KhpA is an RNA-binding protein, here from Acidobacteriaceae, and the target may represent just one of its domains. The binder is a nanobody (VHH) of 122 residues, numbered sequentially and not by an antibody scheme.

Target sequence: MSDERSIPAVGADDTHTLVTQIARALVDHPEAVLVQAVEREECTILRLHVSESDIGKVIGKQGRTAHSLRTILSAVSMKYHHRYTLDIVENNPAPHAVPAPMMSPEPPA

Starting nanobody: QVQLQESGGGLVQAGGSLRLSCAASGRTSSIKFMGWFRQAPGKEREFVAAVLWSDGSTYNADSVKGRFTISRDNAKNTVSLQMNSLKPEDTAVYYCAATRQYDLNEEDYDYWGQGTQVTVSS

In silico complex, binder last:
């Protein structure tokens, strides 16, 4: 069992909270908001899950709301010297709500 | 390090209820999610429910929605799982688990309890 991903990057708590609270403020179903932080060596990808009916509210007209969120994260990335990016998940259920065959069925050989 | 201690398992008839508890001790300030997994004989371990420690938001697997309720006690670093309307297919070893990552996938959980048996007879 590997422990290399057991400690979130610097700023992960702040960015997770920030994205979660902004998303809850924008949507009709705040109880369905889930932010997953996927750690990479050079960045952290924040995957935002919302109710299907709320996807448009976090993207916004012509993508303006999503663009603003990414701009804020870019500024936060400068503060922490670590890249935080936003992925608004569409047409995919949250990991715990999907009987996905296996999220990582193939360990690195 | 974090230590997790489960309690509350046992034998119950179908349609009955049980309440599991899990107490966390040690360096608990780093926990992001705390919750429950279960493993039935011959099956892979599966997610049941978790609470986001920072704000108390709860997440449940579809198979237990409406029947199981996870809750936390902020003052005691504990979570509880109220299991109602139990079915024989809920028979499993239930594991308390905690993660330092913002993810609910089993592979991201760093700390595990020893497990407690829940048996639902028909």
């Amino acid at each position: 069992m590997s422990d290399e991903r057991s400690i979130p990057a610097v700023g992960a708590d702040d960015t997770h909270t920030l994205v979660t609270q902004i998303a809850r403020a924008l949507v009709d179903h705040p109880e369905a908001v889930l932010v997953q932080a996927v750690e990479r060596e050079e960045c952290t990808i924040l995957r935002l899950h919302v109710s299907e009916s709320d996807i448009g509210k976090v993207i916004g007209k012509q993508g303006r709301t999503a663009h603003s969120l990414r701009t804020i994260l870019s500024a936060v990335s400068m503060k922490y010297h670590h890249r935080y990016t936003l992925d608004i998940v569409e047409n995919n259920p949250a990991p715990h709500a999907v009987p996905a065959p296996m999220m990582s069925p193939e360990p690195p050989a | 390090q974090v230590q997790l201690q489960e309690s509350g398992g046992g034998l119950v008839q179908a349609g009955g209820s049980l309440r599991l508890s899990c107490a966390a001790s040690g360096r608990t300030s780093s926990i992001k999610f705390m919750g429950w997994f279960r493993q039935a004989p011959g099956k892979e371990r599966e997610f049941v429910a978790a609470v986001l420690w920072s704000d108390g938001s709860t997440y449940n697997a579809d198979s237990v929605k409406g029947r199981f309720t996870i809750s936390r006690d902020n003052a005691k670093n504990t979570v509880s799982l109220q299991m109602n309307s139990l079915k024989p297919e809920d028979t499993a070893v239930y594991y308390c688990a905690a993660t330092r990552q913002y993810d609910l996938n089993e592979e991201d959980y760093d700390y595990w309890g020893q497990g407690t048996q829940v048996t639902v007879s028909s």

The site on the target spans an N-terminal loop (D3 to P8), helical positions including D13, H16 and R24, a strand (L34 to E39) and part of the C-terminal tail. All structures and binding outcomes described here are computed, not measured. Each candidate is built on the working design, the best so far, and replaces it only if predicted to bind better.

## Candidate 1: position 100

The swap under evaluation is R100->V, and the resulting nanobody is predicted to bind more loosely than the working design. In CDR3, R100 hydrogen-bonds to the target's S6 and packs against it. Valine is shorter and has no polar group, which may explain the result, although the candidate cannot be placed reliably on the target.

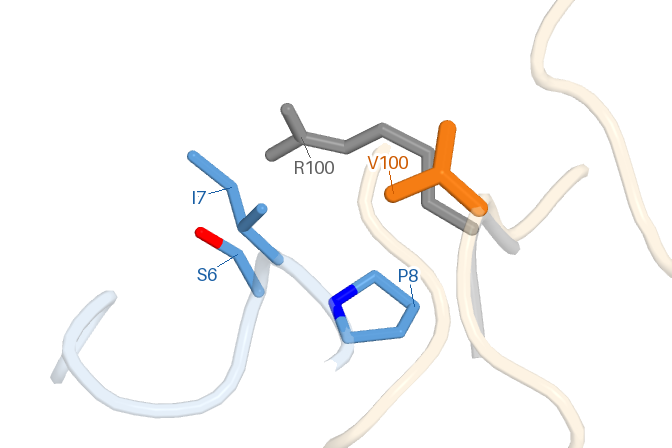
R100->V laid onto the earlier pose near target S6, I7 and P8, with the old side chain gray, the new one orange and the target blue. The close-ups each come from a single predicted structure, whose polar contacts are dashed; the text follows the consensus of the predictions, so the two can differ.

## Candidate 2: positions 57, 100 and 105

With S57->G + R100->L + N105->L in place, predicted binding is weaker. Glycine removes the CDR2 hydroxyl that bonds to the target's R24, and leucine at 100 cannot reproduce the side-chain bond to target S6. N105 only grazes target Q36. The new binding mode is uncertain, and no single swap can be blamed.

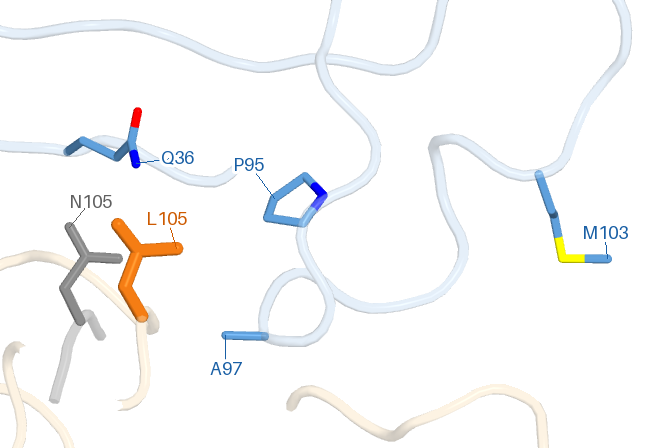
N105->L beside target Q36, P95, A97 and M103.

## Candidate 3: position 107

For E107->H, computed binding goes down. This CDR3 glutamate makes only marginal contact with the target's R5 and S104, and the histidine variant has no dependable pose. Losing a negative charge near R5 might matter, but such faint contacts do not explain the outcome.

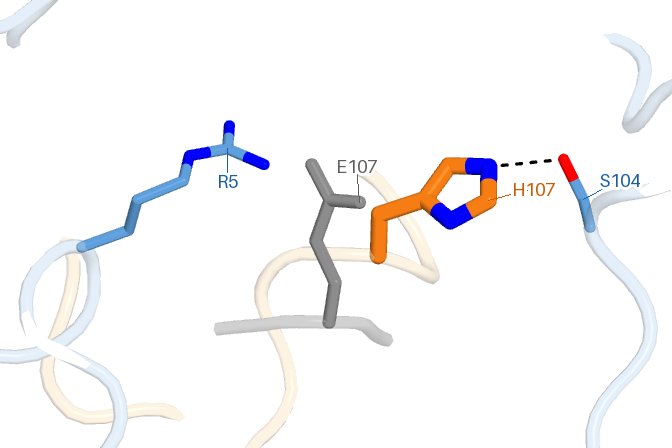
E107->H with target R5 and S104.

## Candidate 4: positions 55, 102 and 107

Once D55->T + Y102->D + E107->Y are in the sequence, affinity is expected to be lower. D55 forms a salt bridge with the target's R24, which threonine cannot do. Y102 packs against target D13, H16 and A37, hydrogen-bonds to D13 and pairs backbones with A37. Aspartate removes that ring and could repel D13. Either change may contribute, alongside the swap at the peripheral 107, but the model settles on no clear arrangement.

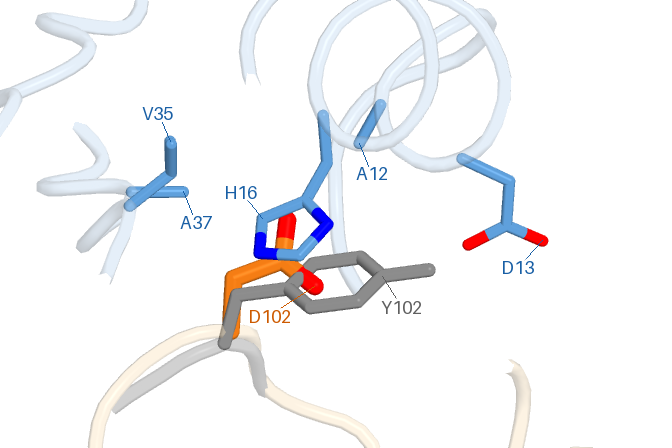
Y102->D overlaid on the earlier pose among target A12, D13, H16, V35 and A37.

## Candidate 5: position 59

The next candidate carries Y59->W and is a looser binder in the prediction. Y59, in CDR2, hydrogen-bonds to the backbone of the target's V33 and packs against its L34 and H96. Tryptophan remains aromatic but lacks the hydroxyl, suggesting that a ring alone is insufficient. Where this variant would sit is unresolved.

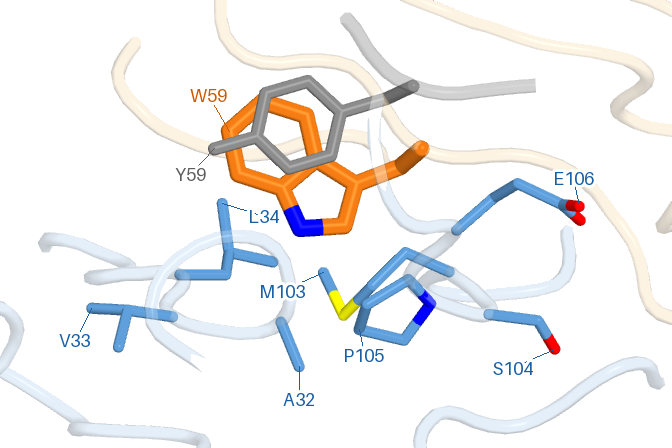
Y59->W near target A32, V33, L34 and M103 to E106.

## Candidate 6: positions 59, 105 and 108

With Y59->V + N105->W + D108->E, modelled binding is weaker than for the working design. Valine offers neither the ring nor the hydroxyl of Y59, tryptophan adds bulk near target Q36, and glutamate lengthens the acid that pairs with target R5. No trustworthy complex emerges to separate these effects, though the result is consistent with a preference for tyrosine at 59.

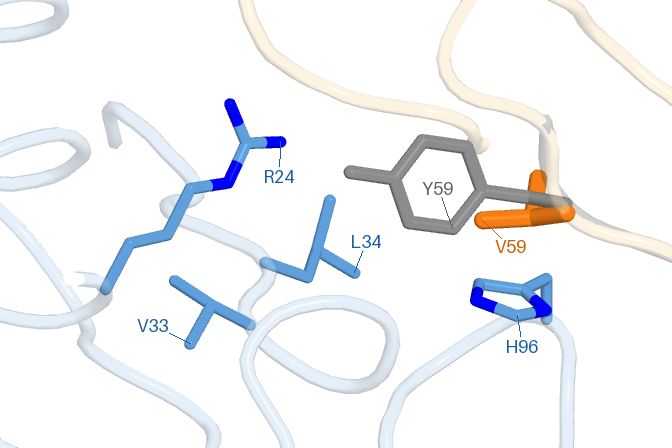
Y59->V superimposed on the earlier pose, with target R24, V33, L34 and H96.

## Candidate 7: positions 32, 100 and 101

In the case of K32->T + R100->E + Q101->L, predicted binding falls. Threonine gives up the CDR1 salt bridge to the target's D13, and glutamate reverses the charge beside target S6. Leucine replaces a glutamine that packs on target R5 and bonds to its backbone. Several polar contacts are thus at risk together, and the pose is too uncertain to show which matters.

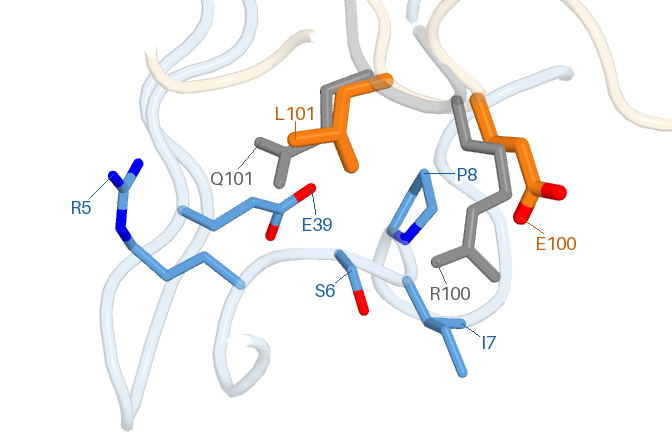
Q101->L and R100->E laid onto the earlier pose near target R5 to P8 and E39.

## Candidate 8: positions 32, 57 and 107

Once K32->H + S57->W + E107->N are introduced, computed affinity is lower. Histidine, mostly neutral, is a poor substitute for lysine opposite the target's D13. Tryptophan puts a large ring where a small serine bonds to target R24, and asparagine removes the charge at 107. These are possible causes only, since the candidate docks without confidence.

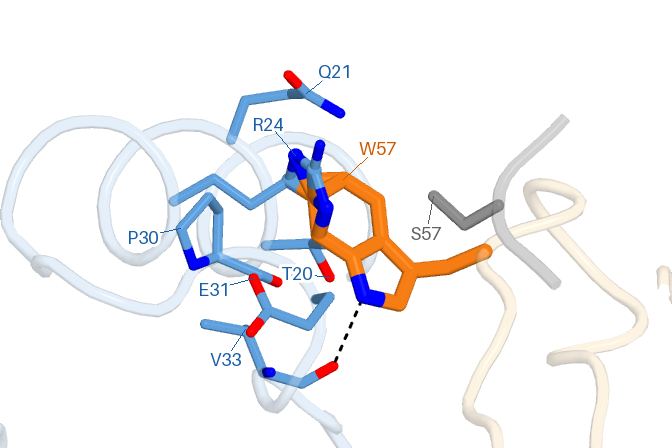
S57->W among target T20, Q21, R24, P30, E31 and V33.

## Candidate 9: position 57

Evaluated alone, S57->D gives a nanobody predicted to bind more loosely. An acid might seem a natural partner for the target's R24, but the binder's D55 already pairs with that arginine. Together with the glycine and tryptophan variants, this suggests that a small, neutral hydroxyl suits the position, although no firm pose is available to confirm it.

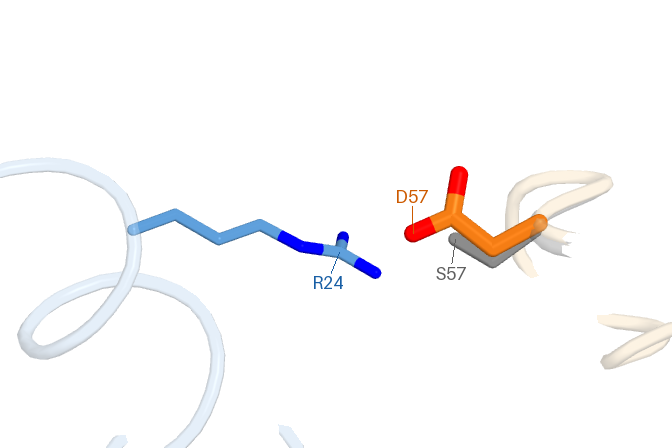
S57->D overlaid on the earlier pose beside target R24.

## Candidate 10: position 52

With L52->Q in place, binding is expected to be weaker. L52, in CDR2, packs against the target's H16. Glutamine is similar in size but ends in a polar amide, so the contact probably favors a nonpolar surface. The variant's own placement remains in doubt.

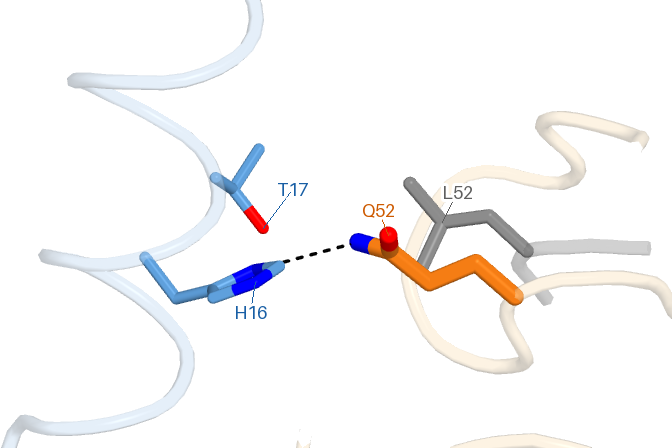
L52->Q next to target H16 and T17.

## Candidate 11: position 58

For T58->G, predicted binding goes up, and this candidate becomes the working design. Neither threonine nor glycine at this CDR2 position touches the target consistently. The pose shifts, and the neighboring Y59 stops packing against target H96. Glycine may let the backbone settle differently, but the contacts do not account for the gain.

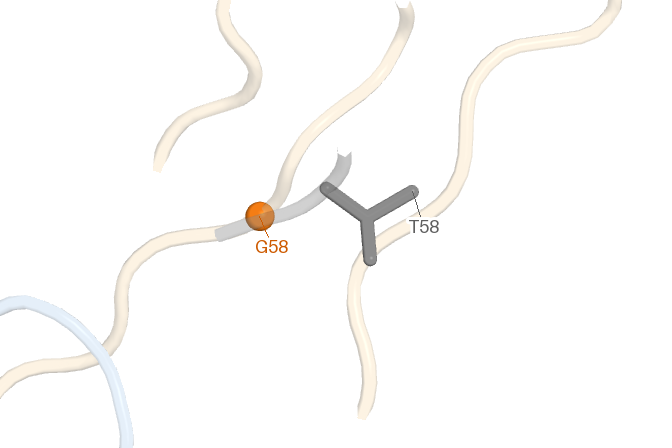
T58->G, with no target residue close enough to be drawn.

## Candidate 12: position 103

Once D103->G is in the sequence, modelled affinity is higher, and the swap is carried forward. The aspartate hydrogen-bonds to the target's Q36 and packs against it, whereas glycine hardly reaches it. As the pose shifts, however, the backbone of the binder's L104 gains a hydrogen bond to Q36. Removing the acid plausibly lets CDR3 lie more favorably along the target's strand.

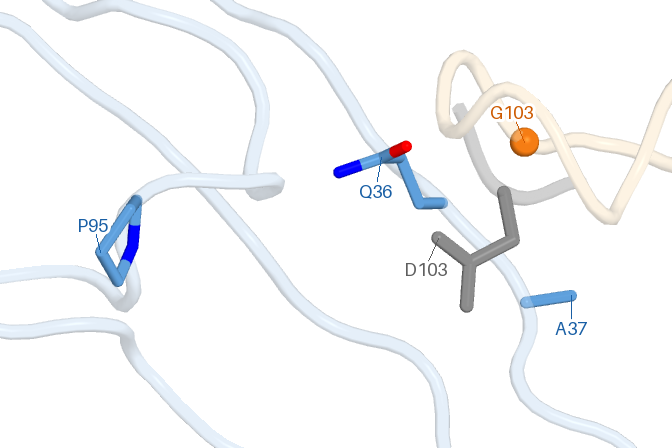
D103->G near target Q36, A37 and P95.

## Candidate 13: positions 103, 108 and 110

The combination G103->N + D108->E + D110->G is predicted to bind more tightly, and it becomes the working design. The pose moves again, and N103 hydrogen-bonds to the backbone of the target's A37. Where D110 merely brushed target S6, G110 bonds through its backbone to target D3. D108 has by now no stable contact, and E108 lies near the like-charged D3. The new bonds may outweigh that repulsion, but the three contributions cannot be separated here.

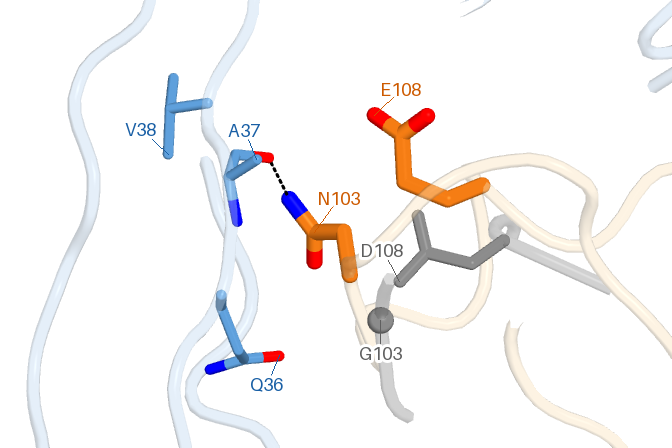
G103->N and D108->E, with target Q36, A37 and V38.

## Candidate 14: positions 55, 59 and 102

With D55->N + Y59->L + Y102->W, predicted binding is far weaker, and the nanobody adopts a different pose. N55 scarcely meets the target's R24, so the salt bridge is gone. L59 packs on target L34 and H49 but loses the bond to the V33 backbone. W102 keeps the bonds to target D13 and A37 and still packs on A12 and H16. The losses at 55 and 59 are therefore the likelier causes, though neither is isolated.

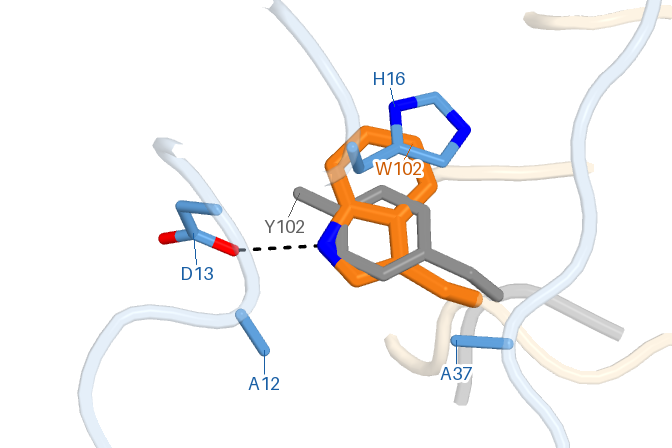
Y102->W among target A12, D13, H16 and A37.

## Candidate 15: position 52

For L52->D, computed binding drops sharply, and no credible pose is found. Aspartate puts a short, charged side chain where leucine covers the target's H16. As with glutamine, the likely cost is the loss of nonpolar packing, perhaps compounded here by burying a charge.

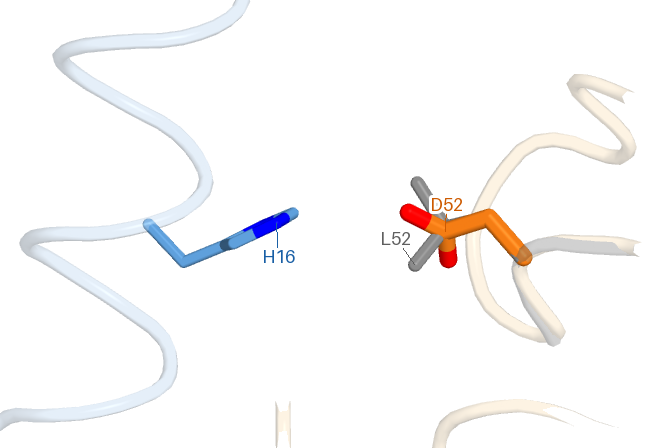
L52->D laid onto the earlier pose against target H16.

## Candidate 16: position 105

Once N105->P is introduced, affinity is expected to be much lower. In the working design, N105 packs against the target's P99 and directly follows the binder's L104, whose backbone bonds to target Q36. Proline restricts the backbone and removes its amide hydrogen, so it may distort this part of CDR3. That remains an inference, as the complex is not modelled reliably.

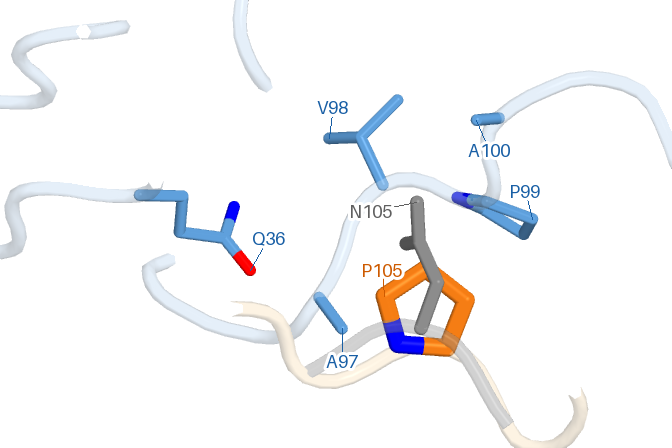
N105->P superimposed on the earlier pose near target Q36 and A97 to A100.

## Candidate 17: positions 52, 55 and 108

The candidate bearing L52->I + D55->A + E108->N is a far looser binder in the prediction. I52 still packs on the target's H16, and N108 has no lasting contact, ending the close approach to target D3. A55 loses the salt bridge to target R24, while the pose shifts and the binder's F33 leaves target L34. The missing salt bridge is a plausible cause, shared with candidate 14, but D55 is never swapped alone.

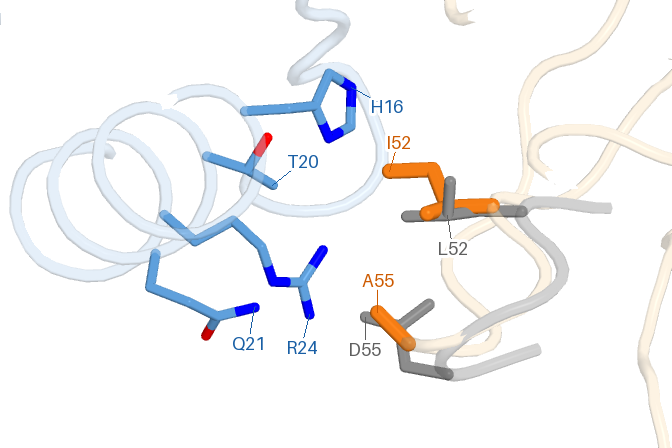
L52->I and D55->A near target H16, T20, Q21 and R24.

## Candidate 18: position 103

With N103->A in place, modelled binding is weaker, and the working design is retained. Alanine only skims the target's Q36 and A37, the bond to the A37 backbone disappears, and the pose shifts. This single swap supports a role for the asparagine amide. Since glycine is predicted to outperform aspartate here, polarity alone seems insufficient, and the charge and partner of the group probably matter.

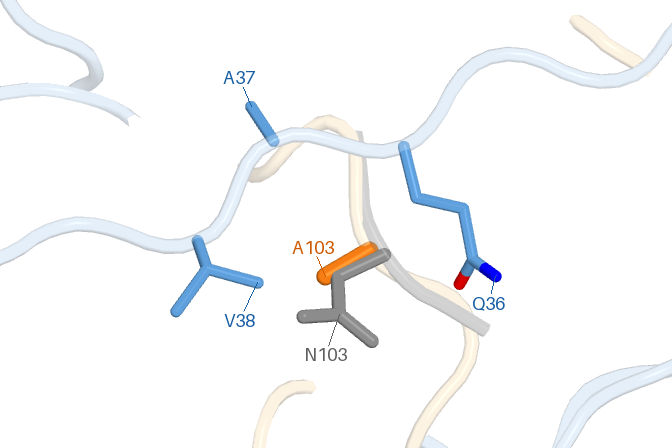
N103->A beside target Q36, A37 and V38.

## The resulting design

The best design is candidate 13, which differs from the start by T58->G + D103->N + D108->E + D110->G. It is predicted to bind far better than the starting nanobody, and its interface is modelled with confidence.

Final sequence: QVQLQESGGGLVQAGGSLRLSCAASGRTSSIKFMGWFRQAPGKEREFVAAVLWSDGSGYNADSVKGRFTISRDNAKNTVSLQMNSLKPEDTAVYYCAATRQYNLNEEEYGYWGQGTQVTVSS

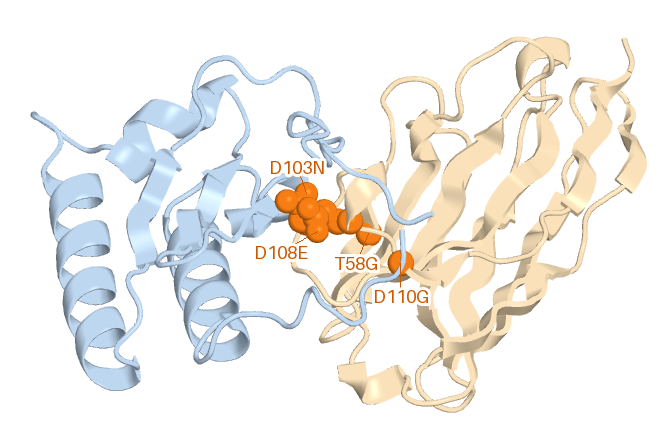
The whole final complex, with the target pale blue, the binder pale orange and the side chains that differ from the start as orange spheres.

## What the target favors

Against the target's helical residues, the predictions favor an acid at binder position 55 and a small hydroxyl at 57, both facing R24, with a nonpolar side chain at 52 against H16. Target D13 is met by the binder's K32 and Y102, whose ring also covers target A12 and H16. The evidence for 32, 55 and 102 rests on contacts and combined swaps.

Along the target's strand, the preferred binder has a tyrosine at 59 bonding to the V33 backbone, and F33 and L104 packing on target L34. The backbone of 102 and a neutral amide at 103 both bond to target A37, while the backbone of 104 bonds to Q36. The target's N-terminal loop is held by the binder's R100, Q101 and the backbone of G110. Glycine is favored over threonine at 58 despite making no steady contact.

The predictions argue against polar residues at 52, a second acid at 57, tryptophan at 59, valine at 100, proline at 105 and histidine at 107. Combinations that remove the charge at 32 or 55 also fare poorly. E108 is carried along with two other swaps and sits near a like charge, so it should not be read as a requirement of this target.